Interviewer: The target is a bacterial protein containing a putative restriction endonuclease domain.

Its sequence: MTLKTQPQYGFEDYLAAERAGCDVKHEYVNGEVFAMTGASFTHNLIVLNLGSELRARLKGTPCHVLPSDMRVRIEAANAGKYPDLVALCEAPRFHDDRQDVLLNPALIVEVLSASTEAYDRGGKFATYRRLPSLEEYVLVSQHRPLVEVFTRQPDGRWILSETEGLDAEVAFASLGCRVAMREIYDKVDFEQGERGED

The starting nanobody, numbered sequentially along the chain: QVQLVESGGGLVQAGGSLRLSCAASGFTEIIVKMHWYRQAPGKEREWVAAINFVLERTHYADSVKGRFTISRDNAKNTVYLQMNSLKPEDTAVYYCNVRTFSSRGYDGGYWGQGTQVTVSS

Folding the sequences together gives this model.
């Protein structure tokens, strides 16, 4: 059983602690702080592959793509997160002049792991939907060539588009580009070791 | 055949207004975004505004936010840039850029030939 030791621990308290230097990064949700685990080799490879493909396609546009060290504040959810990738197509808005806390991402990517998948699909997405700027939320499987894109509609609904297979391309309407699944999964070994029991 | 035609440029006094048009034709793919860029003499091309046709959202550079408005004619593939409170710094050739999902890289997509806007003091 976990007891809260600081029931009035605000976002500014969390941010001060994160800025002071930590052994690990933490996420913040409404007074609670959660340590983040390190990412696998496959996770890091997918993040870099996708980030690189987006970077190449976005060059010459106003859009930026940023890696997982970019902290995001979701004010309406009283939360601070480190998405695996973020992108935005307007001037960045920051929490303060240090420019290390982004407020207006248009696209967020989470690369799924077994330990975080339920949260990434549920509570984390619910938190991110509270960002007025968010246009797309992207889930990338590590276990098979599958990318799911949730796209915010003009009427406020969210539509899921699923792309499966290495011969397909995934579209990112918010960014105005398409990325080949083969590029996202370049050099990825899909759990053949874990699934090799067959 | 894909064509982009900009129009509506001209000479205007500071504080005045102009409305630019970009008419797109010949596209077989869905147009995802249309952008306005501008290039002043001796300077690099800079992004001004965008409209996302799929998500129905508009975006602006900080230098023009509140003064410029991008819009579309839903019945046509035509985008407008309403430019109000014009300043001498807005003097440039304005280019329309169209992106589809197949567009790639820097300078990607389809470009018009540009229309000159000159703002005098």
């Amino acid at each position: 059983m976990t007891l809260k030791t600081q029931p009035q621990y605000g976002f500014e308290d969390y941010l001060a602690a994160e800025r002071a230097g930590c052994d690990v990064k933490h996420e913040y949700v409404n007074g609670e702080v959660f340590a983040m685990t390190g990412a696998s080799f496959t996770h890091n490879l997918i993040v870099l592959n996708l980030g690189s493909e987006l970077r190449a396609r976005l060059k010459g546009t106003p859009c930026h793509v940023l890696p997982s060290d970019m902290r995001v504040r979701i004010e309406a959810a009283n939360a601070g997160k480190y998405p695996d990738l973020v992108a935005l197509c307007e001037a960045p808005r920051f929490h303060d002049d240090r420019q290390d806390v982004l407020l207006n991402p248009a696209l967020i990517v989470e690369v799924l792991s077994a330990s975080t998948e339920a949260y990434d699909r549920g509570g984390k997405f619910a938190t991110y939907r509270r960002l007025p700027s968010l246009e797309e939320y992207v889930l990338v499987s590590q276990h098979r060539p599958l990318v799911e894109v949730f796209t915010r509609q003009p009427d406020g609904r969210w539509i899921l588009s699923e792309t499966e297979g290495l011969d397909a391309e995934v579209a990112f309407a918010s960014l105005g580009c398409r990325v080949a699944m083969r590029e996202i999964y370049d050099k990825v070994d899909f759990e053949q070791g874990e699934r090799g029991e067959d | 055949q894909v064509q982009l035609v900009e129009s509506g440029g001209g000479l205007v006094q500071a504080g005045g207004s102009l409305r630019l048009s970009c008419a797109a034709s010949g596209f077989t793919e869905i147009i995802v975004k249309m952008h306005w860029y501008r290039q002043a003499p001796g300077k690099e091309r800079e992004w001004v505004a965008a409209i996302n046709f799929v998500l129905e959202r508009t975006h602006y550079a900080d230098s023009v936010k509140g003064r410029f408005t991008i819009s579309r004619d839903n019945a046509k593939n035509t985008v407008y840039l309403q430019m109000n409170s014009l300043k001498p710094e807005d003097t440039a050739v304005y280019y329309c850029n169209v992106r589809t999902f197949s567009s790639r890289g820097y300078d990607g997509g389809y470009w018009g030939q540009g229309t000159q806007v000159t703002v005098s003091s």

Designer: All structures and binding effects here are computational predictions, with no experimental measurement behind them.

Interviewer: The first trial edits the binder's CDR3, S to D at position 102. What happens?

Designer: It gives a predicted gain and becomes the parent sequence, the design that further edits build on. Serine only grazes the target's R178, whereas aspartate forms a salt bridge with it. That pairing seems to outweigh the like charge of the target's nearby E169.

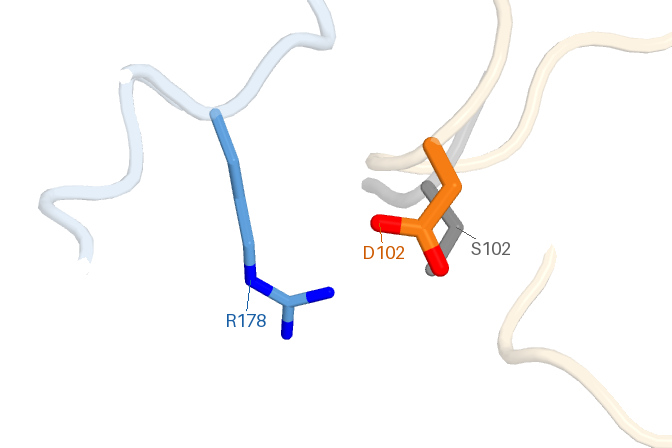
S to D at position 102 beside R178, with the old side chain gray, the new one orange and target residues blue. Only one of the repeated predictions is pictured each time, with dashes for its possible hydrogen bonds; the text follows the consensus of the predictions, so the two can differ.

Interviewer: And D to Q at position 102?

Designer: It ranks worse, so aspartate stays. Glutamine is polar but neutral, and the salt bridge to the target's R178 fades to a faint contact. The binder's F101 also loses its backbone hydrogen bond with R178. The negative charge probably matters here.

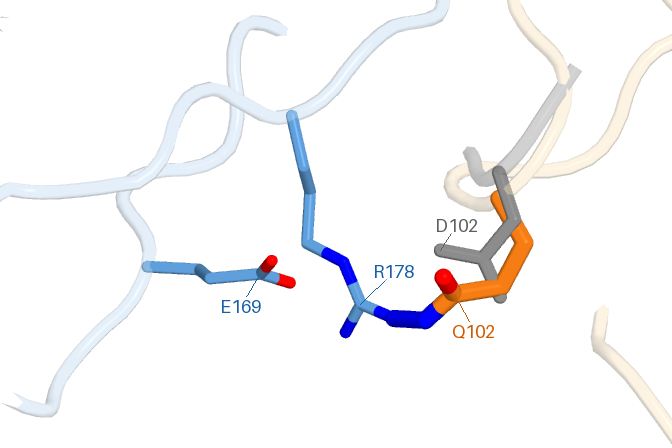
D to Q at position 102, with the target's E169 and R178.

Interviewer: What about R to L at position 57, in CDR2, together with D to A at position 102?

Designer: Computed binding drops sharply, and the pair is discarded. In the parent sequence, the binder's R57 forms a salt bridge with the target's E135, as D102 does with the target's R178. Neither replacement can pair with a charge, and the variant has no reliable pose. The loss can't be assigned to either edit alone.

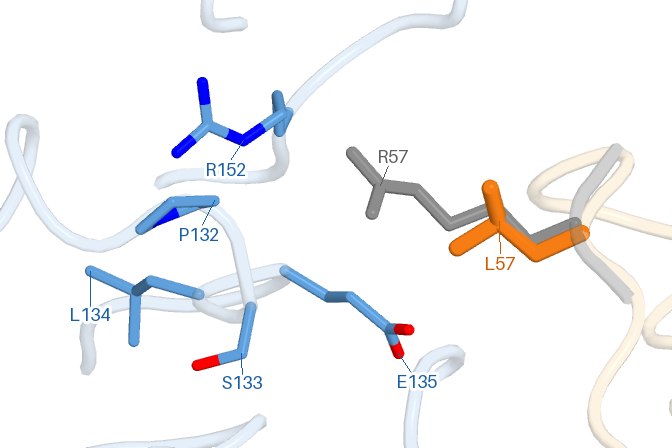
R to L at position 57, with target residues including E135 and R152.

Interviewer: How does CDR3 take T to V at position 100 with F to L at position 101?

Designer: The predicted loss is large, and neither edit is kept. The binder's T100 only brushes the target's G176, but its F101 lies against the target's A171, A173, C177 and R178. Leucine may cover that patch less well than a flat ring, or valine may disturb the loop. With both edits present and the pose uncertain, I can't tell.

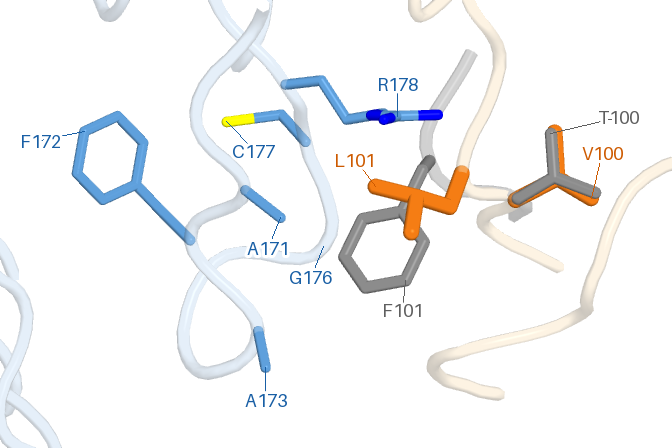
T to V at position 100 and F to L at position 101, with target residues including A171, A173, C177 and R178.

Interviewer: Suppose we combine L to P at position 55, in CDR2, with G to E at position 105, in CDR3.

Designer: That ranks far worse and is set aside. The binder's L55 normally rests against the target's E135, A173 and S174, while G105 makes a backbone hydrogen bond with the target's A56. Adding proline and removing glycine both restrict a backbone, so either could distort its loop. No dependable pose emerges to distinguish them.

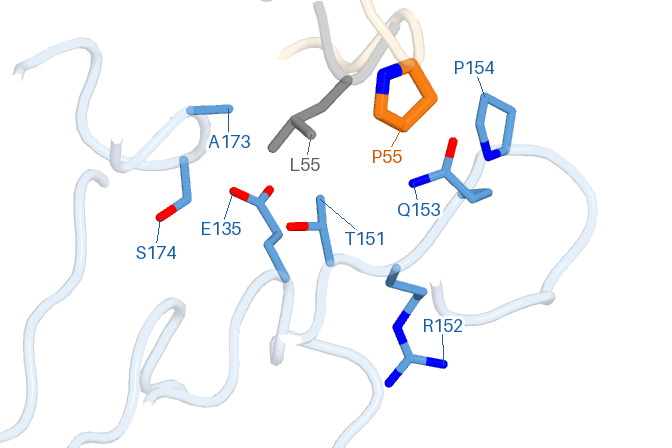
L to P at position 55, with the variant laid onto the earlier pose near the target's E135, A173 and S174.

Interviewer: What does R to T at position 104 do?

Designer: The modelled interface improves, and this becomes the parent sequence. The CDR3 arginine sits close to the target's R57, positive beside positive. The small, neutral threonine nestles against that residue instead, so the gain plausibly comes from trading repulsion for contact.

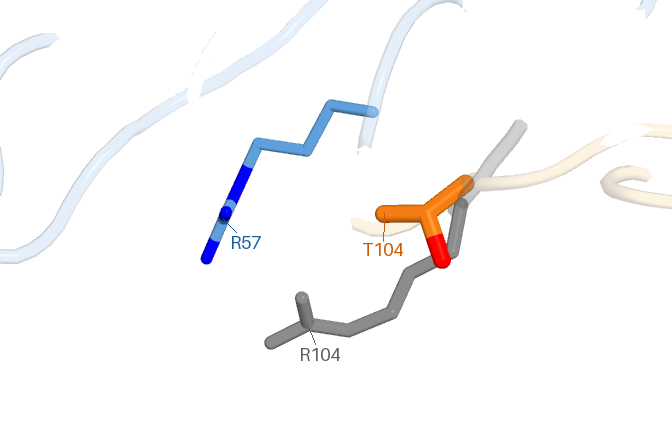
R to T at position 104, with the target's R57.

Interviewer: And another CDR3 arginine, R to L at position 99?

Designer: Here the predicted effect is strongly negative, so arginine stays. It donates a hydrogen bond to the backbone of the target's R57. Leucine keeps the contact with the target's T61 but cannot make that bond. The binder's Y37 and Y60 also lose hydrogen bonds to the target's G60 and E90, and new packing elsewhere doesn't compensate. R99 may help hold the wider interface in position.

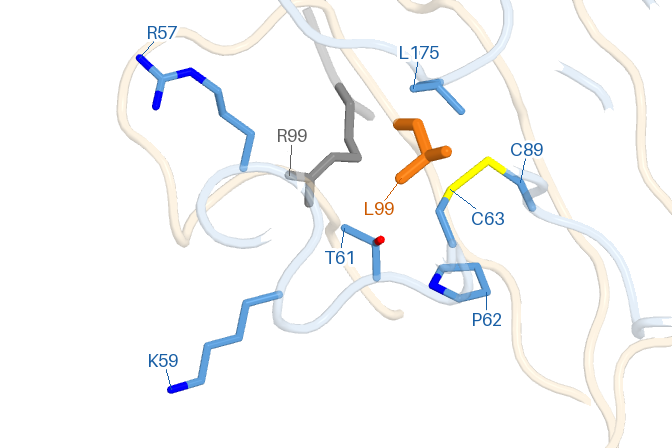
R to L at position 99, with target residues including R57 and T61.

Interviewer: Over in CDR2, how does V to A at position 54 fare?

Designer: Computed binding goes down a long way, and valine is retained. It sits against the target's A173, which the shorter alanine hardly reaches. The binder's H59 and Y60 also lose hydrogen bonds to the target's E135 and E90, suggesting that this small hydrophobic contact helps seat the loop.

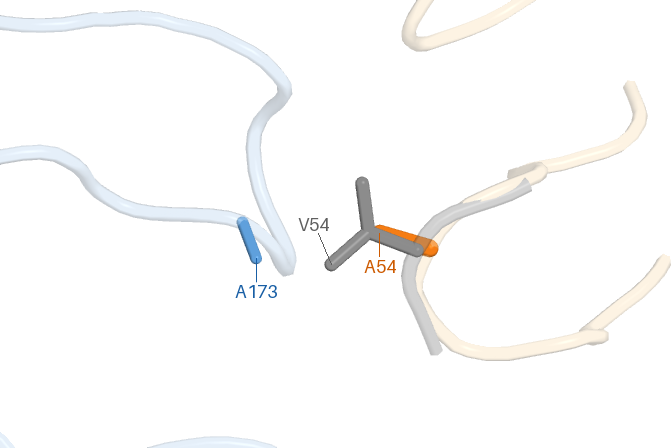
V to A at position 54, with the target's A173.

Interviewer: What about S to A at position 103, in CDR3?

Designer: It ranks about the same, so the parent sequence stands. Serine merely skims the target's R57, and alanine makes no lasting contact. The serine hydroxyl appears to contribute little.

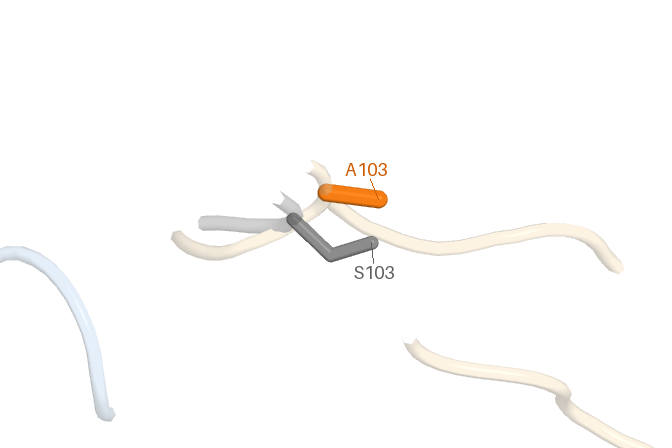
S to A at position 103, with no target residue close enough to be drawn.

Interviewer: And N to Y at position 52, in CDR2?

Designer: There is a large predicted loss, and asparagine stays. Its compact amide hydrogen-bonds to the backbone of the target's A173. Tyrosine is probably too bulky to take its place, though without a trustworthy pose that remains an inference.

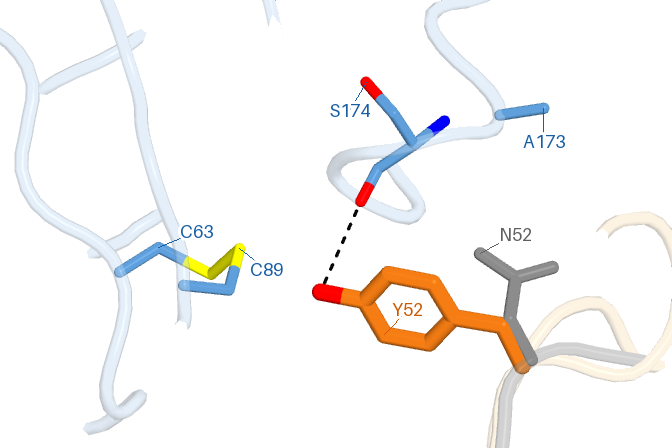
N to Y at position 52, with the target's C63, C89, A173 and S174.

Interviewer: What happens with V to M at position 54?

Designer: The modelled interface deteriorates badly, and the edit is dropped. Methionine still reaches the target's A173, but the binder's F101 no longer does, and the binder's Y60 loses its hydrogen bond to the target's E90. Since both a shorter and a longer side chain rank far worse, the site seems to favor valine's compact, branched shape.

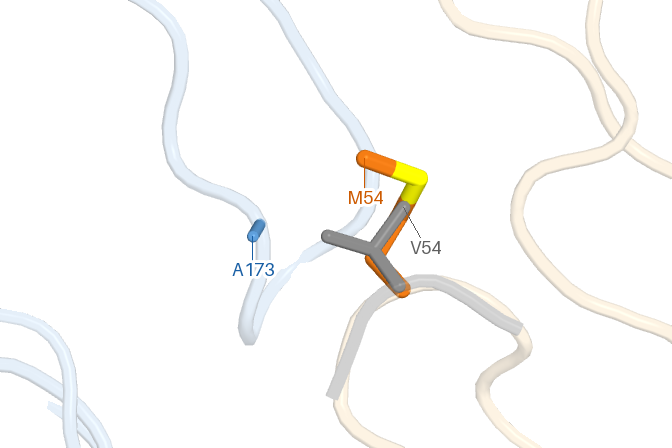
V to M at position 54, with the target's A173.

Interviewer: In CDR1, what is the effect of K to R at position 33?

Designer: It ranks far worse, so lysine remains. Lysine hydrogen-bonds to the backbone of the target's S174, while arginine loses that bond and leans on the target's G176. The binder's H35 and E56 also lose contact with the target's P62 and P154. The charge is unchanged, which points to the size and geometry of the side chain.

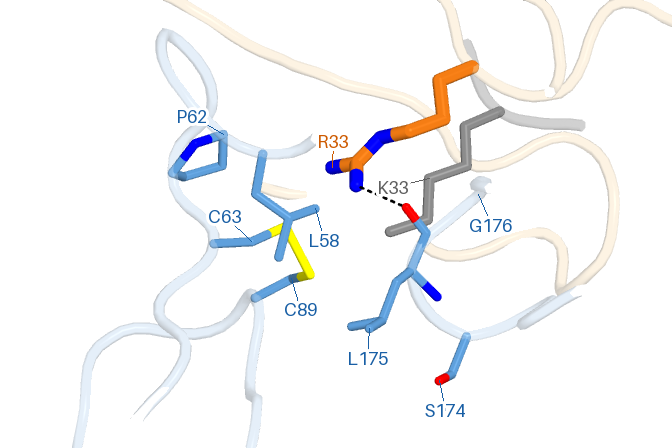
K to R at position 33, with target residues including P62, S174 and G176.

Interviewer: How about G to L at position 105?

Designer: Computed binding goes down, and glycine is kept. Glycine lightly touches the target's A56, R57 and K59, and leucine packs more fully against A56 and R57. The contacts therefore don't explain the loss. Perhaps CDR3 needs glycine's backbone freedom.

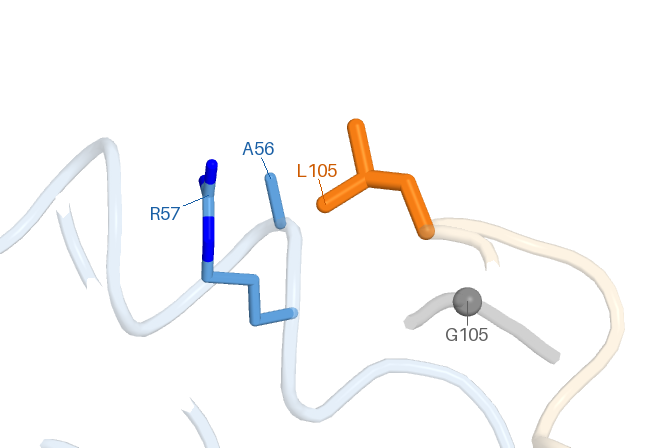
G to L at position 105, with the old binder laid onto the new pose beside the target's A56 and R57.

Interviewer: And D to N at position 102 together with Y to W at position 106?

Designer: The predicted effect is negative, so both are left behind. Asparagine has aspartate's shape without its charge, and the salt bridge to the target's R178 disappears. The binder's Y106 only grazes the target's K59 and G60, while W106 makes a backbone hydrogen bond with K59. The loss fits the glutamine result at 102, but tryptophan's share is unknown.

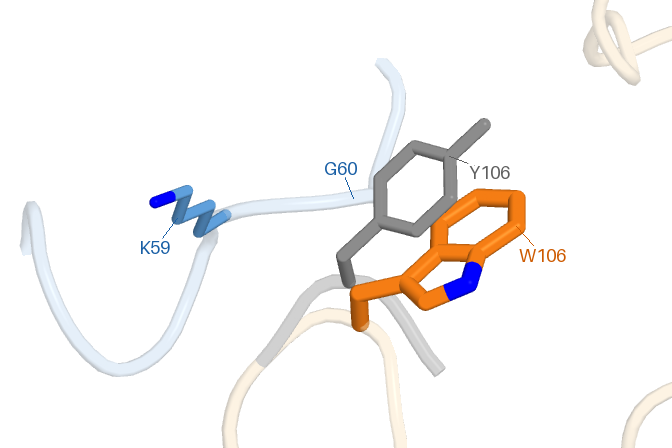
Y to W at position 106, with the target's K59 and G60.

Interviewer: What does G to T at position 105 give?

Designer: A predicted loss, leaving the parent sequence as it is. Threonine holds no steady contact with the target, and the binder's Y60 loses its hydrogen bond to the target's E90. Leucine adds contact and threonine doesn't, yet both rank worse, which supports a role for glycine in shaping the loop.

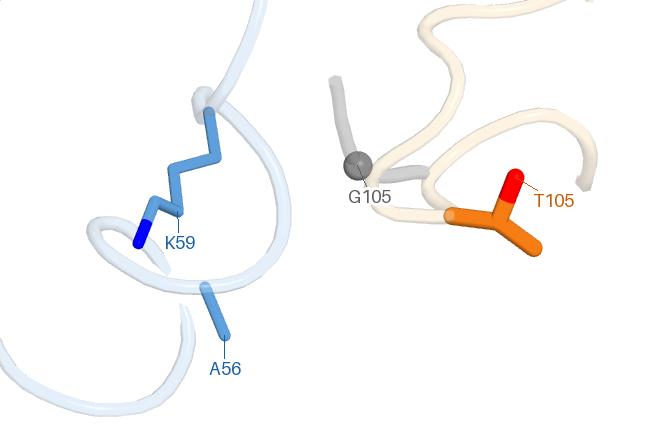
G to T at position 105, with the target's A56 and K59.

Interviewer: What about F to Y at position 101 with Y to Q at position 106?

Designer: The pair ranks better and becomes the parent sequence. Tyrosine covers the same target patch of A171, A173, C177 and R178, though without the backbone hydrogen bond to R178. Glutamine, like the tyrosine it replaces, only brushes the target's K59 and G60. These contacts don't account for the gain, and this trial can't separate the edits.

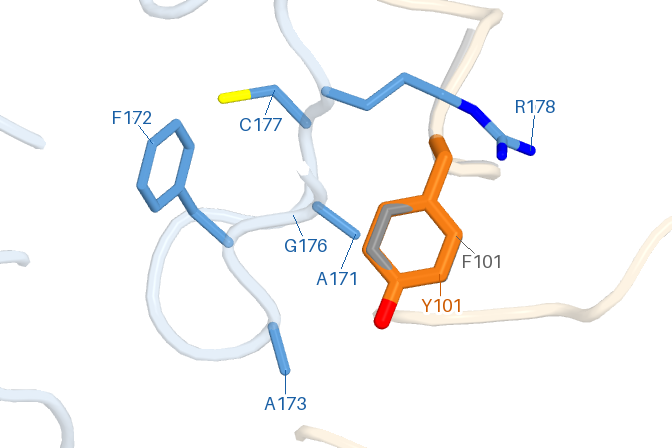
F to Y at position 101, with target residues including A171, A173, C177 and R178.

Interviewer: And Y to F at position 101, keeping Q106?

Designer: Computed binding is essentially unchanged, so tyrosine stays. Phenylalanine covers the same patch and restores the backbone hydrogen bond to the target's R178. Either ring seems to serve, which suggests that the previous gain comes mainly from the edit at 106.

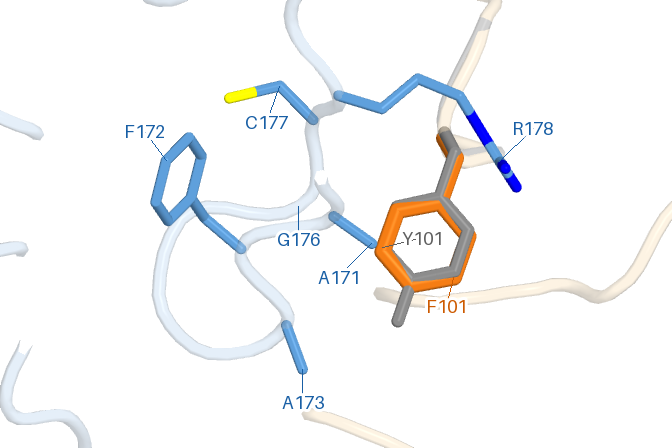
Y to F at position 101, with target residues including A171, A173, C177 and R178.

Interviewer: Which design comes out best overall?

Designer: The one carrying F to Y at position 101, S to D at position 102, R to T at position 104 and Y to Q at position 106. It ranks far better than the start, and its interface is predicted with confidence.

Its sequence: QVQLVESGGGLVQAGGSLRLSCAASGFTEIIVKMHWYRQAPGKEREWVAAINFVLERTHYADSVKGRFTISRDNAKNTVYLQMNSLKPEDTAVYYCNVRTYDSTGQDGGYWGQGTQVTVSS

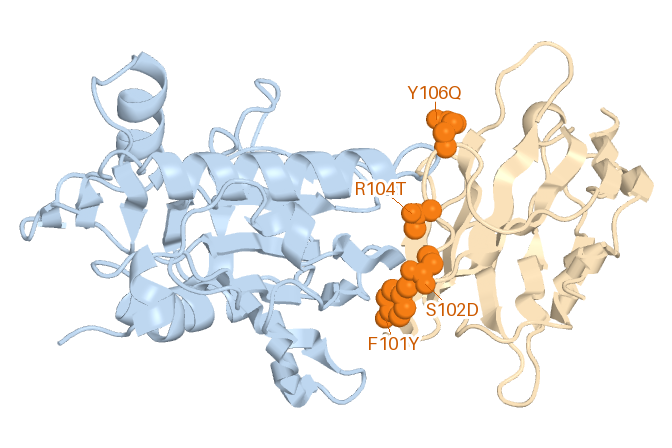
The final complex, with the target pale blue, the binder pale orange and side chains that differ from the start as orange spheres.

Interviewer: So what does this target want from a binder?

Designer: The predictions favor a close fit along the target's A171 to R178. On the binder, that means K33 and N52 hydrogen-bonding to the backbone, a compact V54 against the target's A173, an aromatic ring at 101 and a negative charge at 102 facing the target's R178.

Around the target's R57 to T61, they favor arginine at binder position 99, a small neutral residue at 104, glycine at 105 and probably glutamine at 106, while 103 accepts serine or alanine. The binder's L55 and R57 meet the target's E135, and its Y37, W47, H59, Y60 and D62 extend the modelled interface, though none of these is edited alone.

The predictions argue against enlarging binder residues 33 or 52, resizing 54, neutralizing 99 or 102, adding a side chain at 105, or placing a positive charge at 104 beside the target's R57.